The starting design is a helical minibinder of 73 residues, modelled against the FAD assembly factor SdhE from Kiloniellaceae.

Target sequence: MTEMTEREKRLKKLNFRADHRGIRELDILVGGFAKQYLEKLSDLELDQFEALMHVPDQQFYAILRRERDIPEQLDCPLLRQMIDYAIQQKTDLR

Starting design: SSRLRRRIRRLAKVAGIDKKDVEEYFEIVDPAVERGNYDDLRELIEILKDHARGNPEARDEYKKAMKELRKHQ

Predicted complex (target, then binder):
Amino acid sequence: MTEMTEREKRLKKLNFRADHRGIRELDILVGGFAKQYLEKLSDLELDQFEALMHVPDQQFYAILRRERDIPEQLDCPLLRQMIDYAIQQKTDLR
Amino acid sequence: SSRLRRRIRRLAKVAGIDKKDVEEYFEIVDPAVERGNYDDLRELIEILKDHARGNPEARDEYKKAMKELRKHQ
């Protein structure tokens, strides 16, 4: 059996958290983003993603839909990438 | 830690989380738990609780799981 690296373990734990938010729309957006991009992120970007997983779900969903401005303390390149992803998902669903 | 894992499995079942996902999480964190680091299991309990927000049975199972976790603190 192949042993997982520490990075692989981290990715699997983060994917679990992204898929199990508890709001269906957020599960789709955050879980979908994680499935597609998380493996490609740098360690710094993974740190940003992990911090964003602690944002309350209603606030996070509102930010991703651009219904709230990005709070300065949460503004990072990864969050902006997730917002772009969320907007692209709405366009693709048309 | 077998009692703790049983409580977490019960919480996950009530939360509607796929048993396979929970067991894979256990496999990932087992080495740290064997070294006495329960941080990842605490995080799992919180994820399961948040996923089942508003479910009284899940709230009860969460309390039981946290009580069991504290025995290892």

The binder meets SdhE mainly through helices 2 and 3. Its Tyr25, Leu44 and Ile47 gather around the target's Phe16, while Ile28 lies along target Lys9 and Lys12. Binder Ile17, Asp21 and His51 flank the target's loop residue His20, and Asp40 and Glu43 form salt bridges with target Lys13 and Arg17. All structures and binding effects described here are predicted by computer, not measured in a laboratory.

The first design has lysine in place of loop residue Ile17 and leucine in place of Glu43 in helix 3, and it ranks far worse. The isoleucine rests against target His20 and the glutamate pairs with target Arg17, but the variant cannot be placed reliably. Either swap could be responsible.

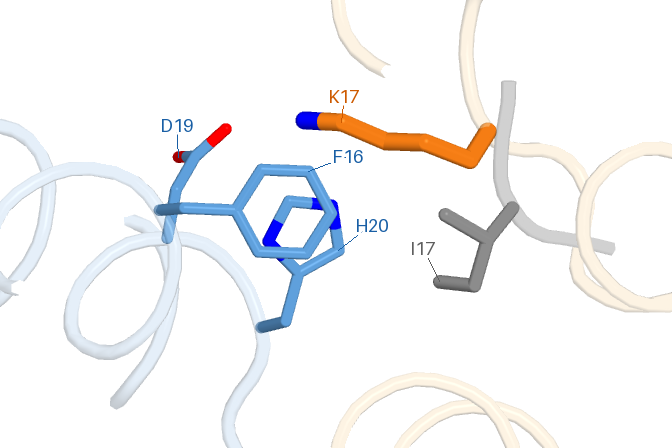
Lysine in place of Ile17 near target Phe16, Asp19 and His20, with the old side chain gray, the new one orange and the target blue. In every panel, a dashed line is a polar contact in that particular model; the discussion ignores those that don't recur across predictions.

Arginine in place of Tyr25 in helix 2, with methionine in place of Leu44 in helix 3, ranks far lower. Both original residues touch target Phe16, and the tyrosine also meets target Lys13. No dependable binding mode emerges, perhaps because arginine suits this positive surface poorly.

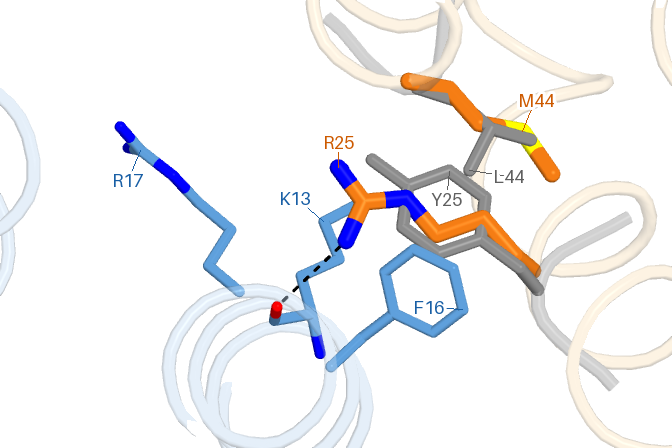
Arginine and methionine in place of Tyr25 and Leu44, near target Lys13, Phe16 and Arg17.

With tryptophan in place of Asp40 and arginine in place of His51, both in helix 3, the design ranks far worse. The swaps remove the acid paired with target Lys13 and the ring beside target His20 and Gly22. The new pose is too uncertain to interpret.

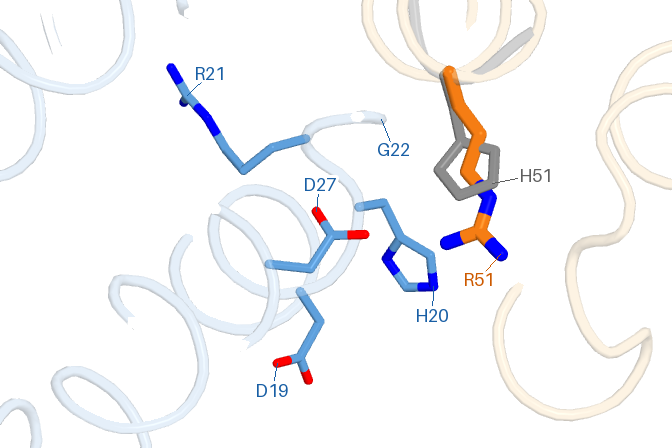
Arginine in place of His51, laid onto the earlier design's pose, near target His20, Arg21, Gly22 and Asp27.

Aspartate in place of Pro31 in helix 2 ranks better and becomes the working design. The proline has no lasting contact with SdhE, whereas the aspartate forms a salt bridge with target Lys9. Binder Arg53 also gains one with target Asp57. The added charge pairing probably helps, and removing a proline may steady the helix.

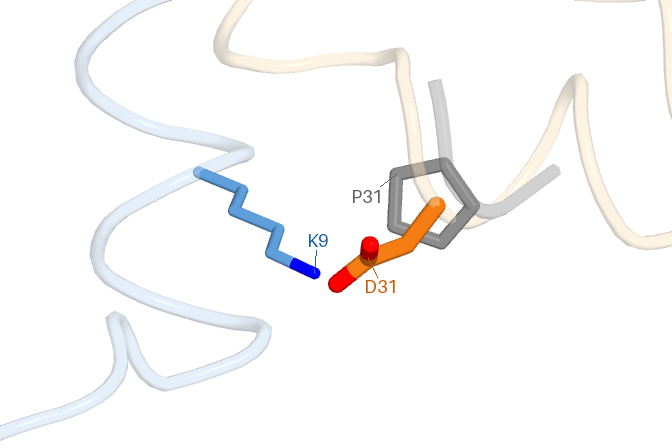
Aspartate in place of Pro31, beside target Lys9.

Aspartate in place of Glu43 and valine in place of Leu48, both in helix 3, rank higher and are carried forward. The shorter acid only grazes target Arg17, where glutamate makes a salt bridge, and neither residue at 48 engages the target. The contacts do not explain the gain.

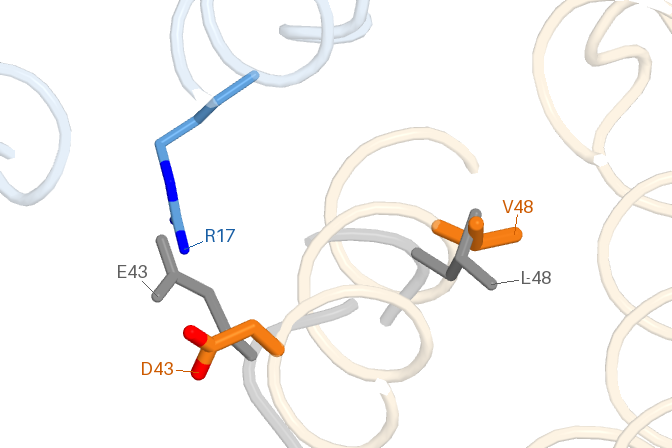
Aspartate and valine in place of Glu43 and Leu48, with target Arg17.

Glutamate in place of both Asp21 in helix 2 and Asp50 in helix 3 ranks about the same, so the working design stays. Binder Glu21 keeps the contact with target Phe16 and the hydrogen bond to His20, but approaches the like charge of target Asp19. Either acid at 50 just brushes target Arg21, and binder His51 loses a hydrogen bond to the backbone of target Gly22.

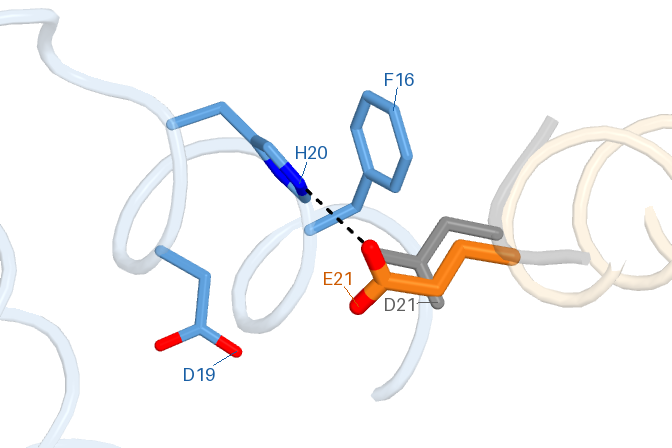
Glutamate in place of Asp21, near target Phe16, Asp19 and His20.

A design with alanine in place of Val22 in helix 2 ranks far worse. The valine only skims target Phe16, and alanine loses that touch. Despite new contacts elsewhere, binder Asp21, Tyr25 and Ile28 come away from target Phe16, Lys13 and Lys9, respectively. Valine may help position the helix.

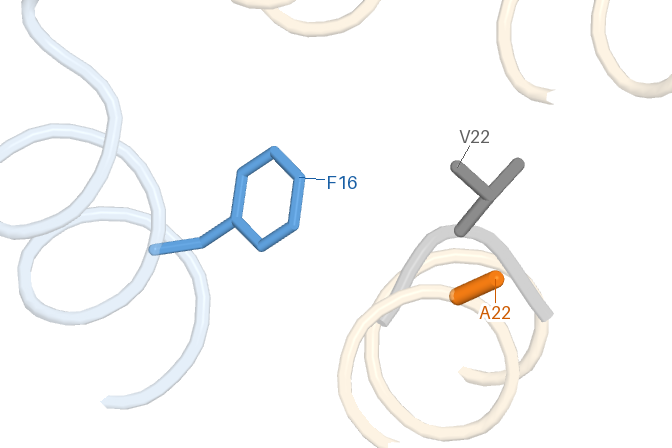
Alanine in place of Val22, near target Phe16.

Leucine in place of Ile17 in the loop, with isoleucine in place of Val22 in helix 2, ranks far lower. Binder residue 17 trades target His20 for Phe16, and residue 22 falls out of contact. Asp21, Tyr25 and Ile28 lose the same contacts as with alanine. Position 22 may need valine's particular size, though the leucine could also be at fault.

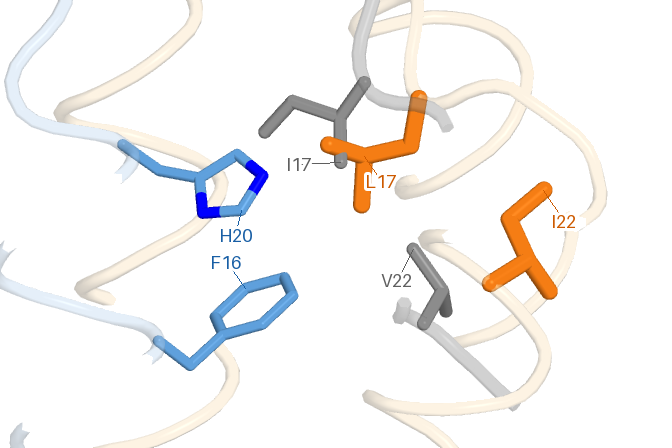
Leucine and isoleucine in place of Ile17 and Val22, near target Phe16 and His20.

When glutamate stands in place of both Asp40 and Ile47 in helix 3, the design ranks far worse. Asp40 pairs with target Lys13, and Ile47 covers target Phe16 and Arg17, but the variant has no trustworthy pose. A charge against the phenyl ring is a plausible cost, although the swaps are not separated.

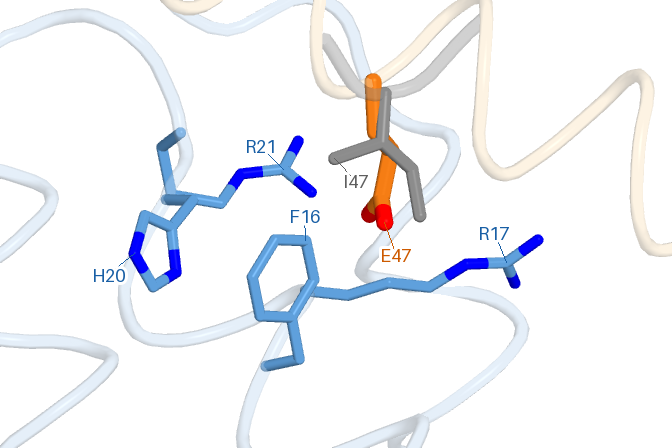
Glutamate in place of Ile47, near target Phe16, Arg17, His20 and Arg21.

Asparagine in place of Asp50 and lysine in place of His51, in helix 3, rank better and enter the working design. Where aspartate brushes target Arg21, asparagine hydrogen-bonds to target Asp57. The lysine gives up histidine's contacts with target Gly22, lies along His20 and Arg21, and forms a salt bridge with target Asp27. Binder Arg53 loses its bridge to Asp57. Together, the swaps appear to suit this more acidic part of SdhE.

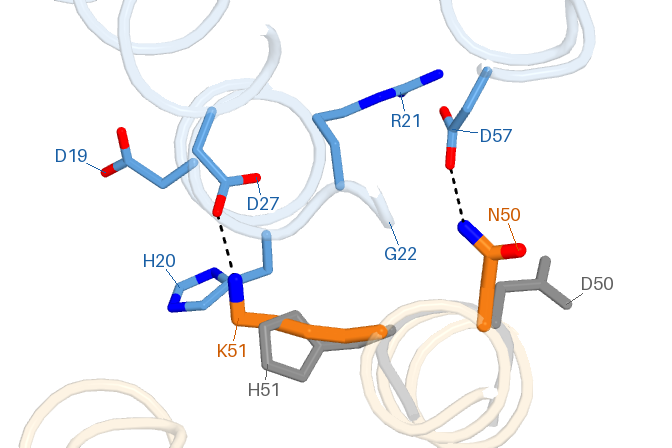
Asparagine and lysine in place of Asp50 and His51, near target His20, Arg21, Asp27 and Asp57.

Arginine in place of loop residue Ile17, with glutamine in place of Lys51 in helix 3, ranks far lower. The isoleucine by now touches both target Phe16 and His20, while the arginine hardly reaches His20. Glutamine hydrogen-bonds to the backbone of His20 but cannot keep the salt bridge with target Asp27, and binder Asn50 lets go of target Asp57. Lost nonpolar contact and lost charge pairing may both matter.

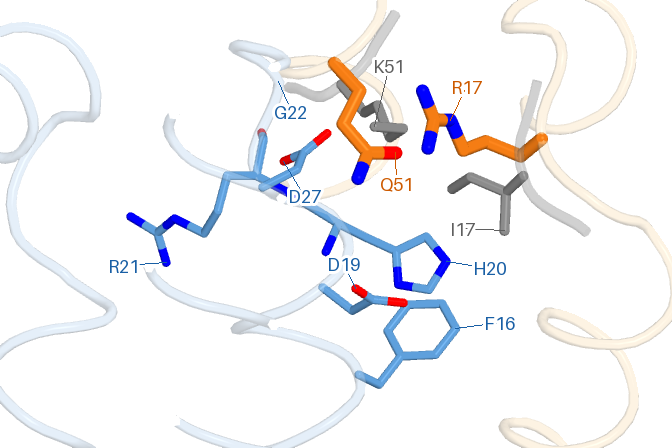
Arginine and glutamine in place of Ile17 and Lys51, near target Phe16, His20 and Asp27.

Serine in place of Asp21 and leucine in place of Val33, both in helix 2, leave the rank essentially unchanged and are not kept. Serine still touches target Phe16 but loses His20, while position 33 stays clear of the target. The hydrogen bond to His20 seems dispensable.

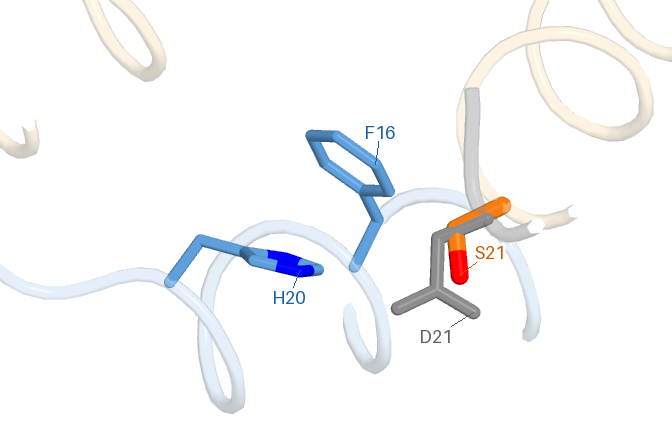
Serine in place of Asp21, near target Phe16 and His20.

With leucine in place of Tyr25 in helix 2, the design ranks far worse. Tyrosine spans target Lys13 and Phe16, but leucine reaches only Phe16. The binder shifts, gaining contacts with target Lys12 while its Ile17, Asp21 and Ile28 lose target His20, Phe16 and Lys9, respectively. The broad aromatic ring probably holds the helix in register.

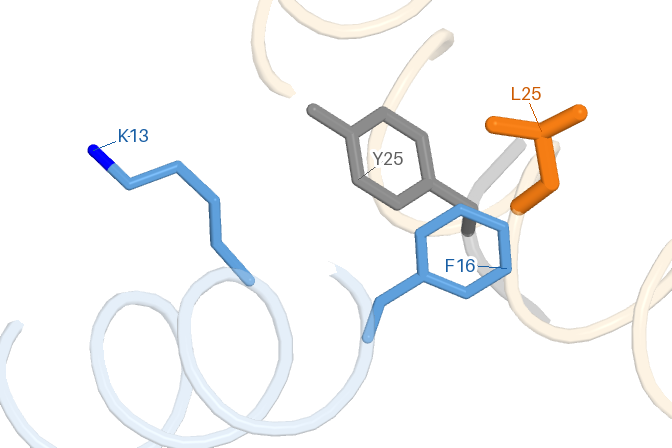
Leucine in place of Tyr25, near target Lys13 and Phe16.

Threonine in place of Ile47 in helix 3 ranks lower. It retains target Phe16 but exchanges target Arg17 for His20, and binder Val29 picks up target Lys13. This smaller, more polar side chain may fit the site less closely.

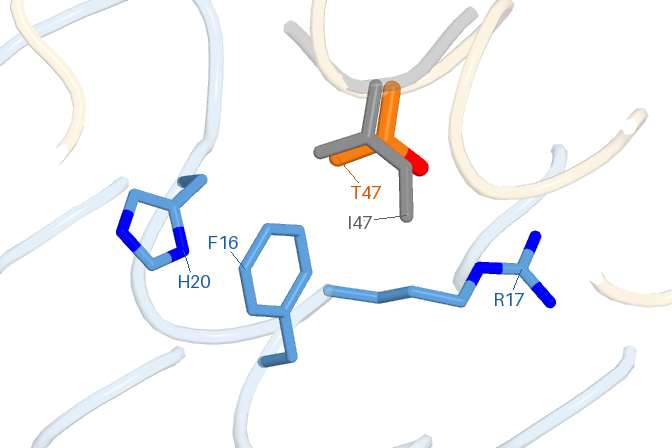
Threonine in place of Ile47, near target Phe16, Arg17 and His20.

Methionine in place of Phe26 in helix 2, with glutamate in place of loop residue Asn37, ranks far worse. Neither position contacts SdhE consistently, before or after. Yet binder Asp21, Tyr25 and Ile28 again lose contacts, while binder Glu27 and Arg35 pair with target Lys12 and Glu6. The effect looks indirect.

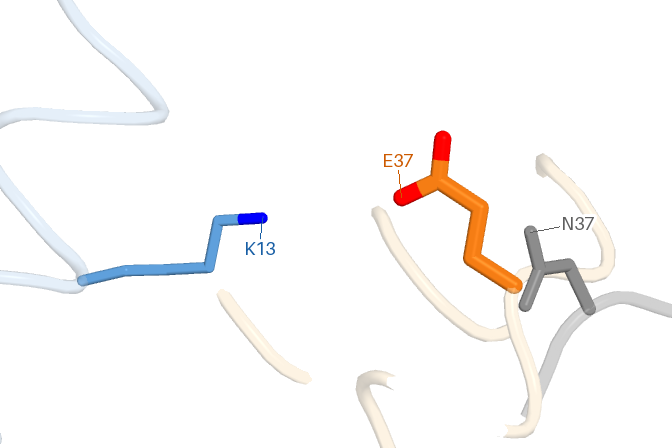
Glutamate in place of Asn37, with target Lys13.

Glutamate in place of Asn37 alone ranks about level with the working design and is not adopted. This loop position remains out of contact. The previous drop therefore points to the loss of Phe26, which may support the binder's own fold.

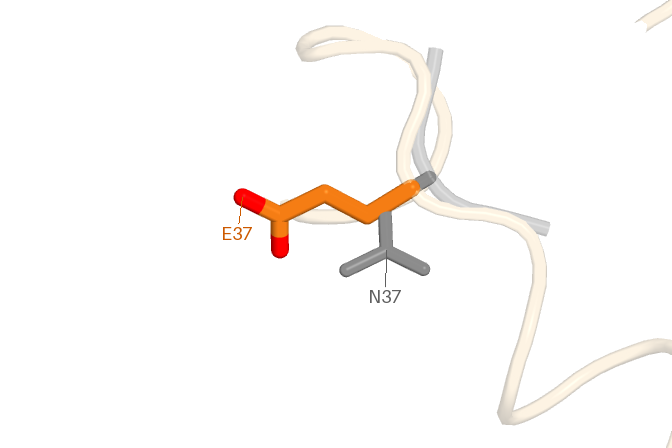
Glutamate in place of Asn37, with no target residue close enough to draw.

A design with leucine in place of Ile47 in helix 3 ranks worse. Leucine keeps target Phe16 and Arg17 and adds His20, so lost contacts do not explain the drop. Taken with the threonine result, this suggests that both isoleucine's shape and its nonpolar bulk matter.

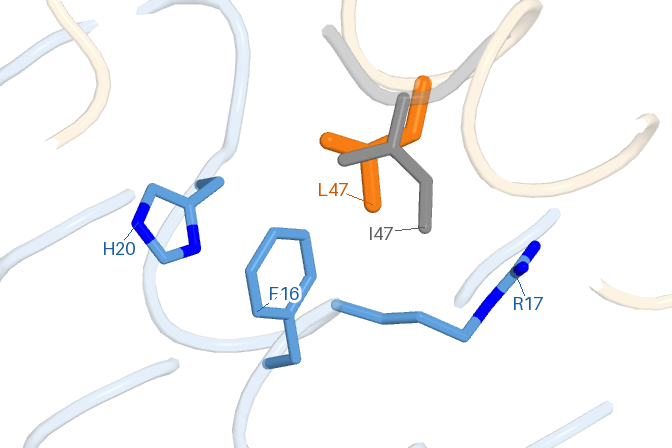
Leucine in place of Ile47, near target Phe16, Arg17 and His20.

The best design overall carries Asp31, Asp43, Val48, Asn50 and Lys51, and ranks far better than the start. Its interface is predicted with confidence, and here Asp43 does form a salt bridge with target Arg17.

Final design: SSRLRRRIRRLAKVAGIDKKDVEEYFEIVDDAVERGNYDDLRDLIEIVKNKARGNPEARDEYKKAMKELRKHQ

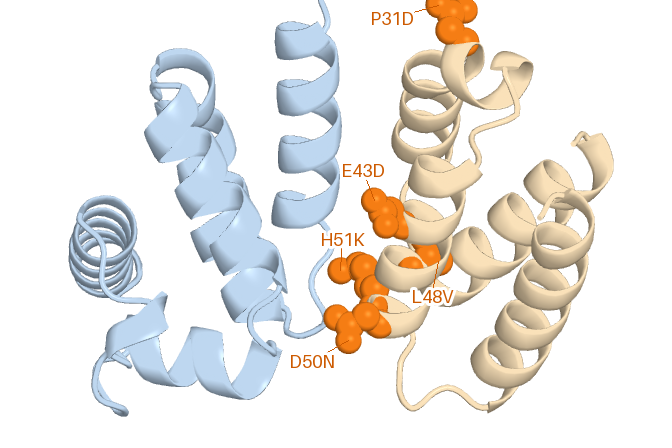
The whole final complex, with the target pale blue, the binder pale orange and side chains that differ from the start as orange spheres.

The predictions favor a binder that surrounds target Phe16 with closely fitted side chains: an aromatic tyrosine at 25 and isoleucine at 47, alongside Ile17 and Leu44, with Ile28 against the target's lysines. Around that center, they favor acids at binder positions 31, 40 and 43, facing target Lys9, Lys13 and Arg17. At the other end, they favor a neutral hydrogen-bonding residue at 50 and lysine at 51, facing target Asp57 and Asp27. Only the acid at 31 is tested alone among these polar choices.

Binder positions 21, 33 and 37 appear tolerant. The predictions argue against replacing Tyr25 or Ile47, even with leucine, and against disturbing Val22 or Phe26, which seem to support the interface while making little or no contact themselves. Charges at binder positions 17, 25 and 47 also look best avoided, though each is tried only alongside another swap.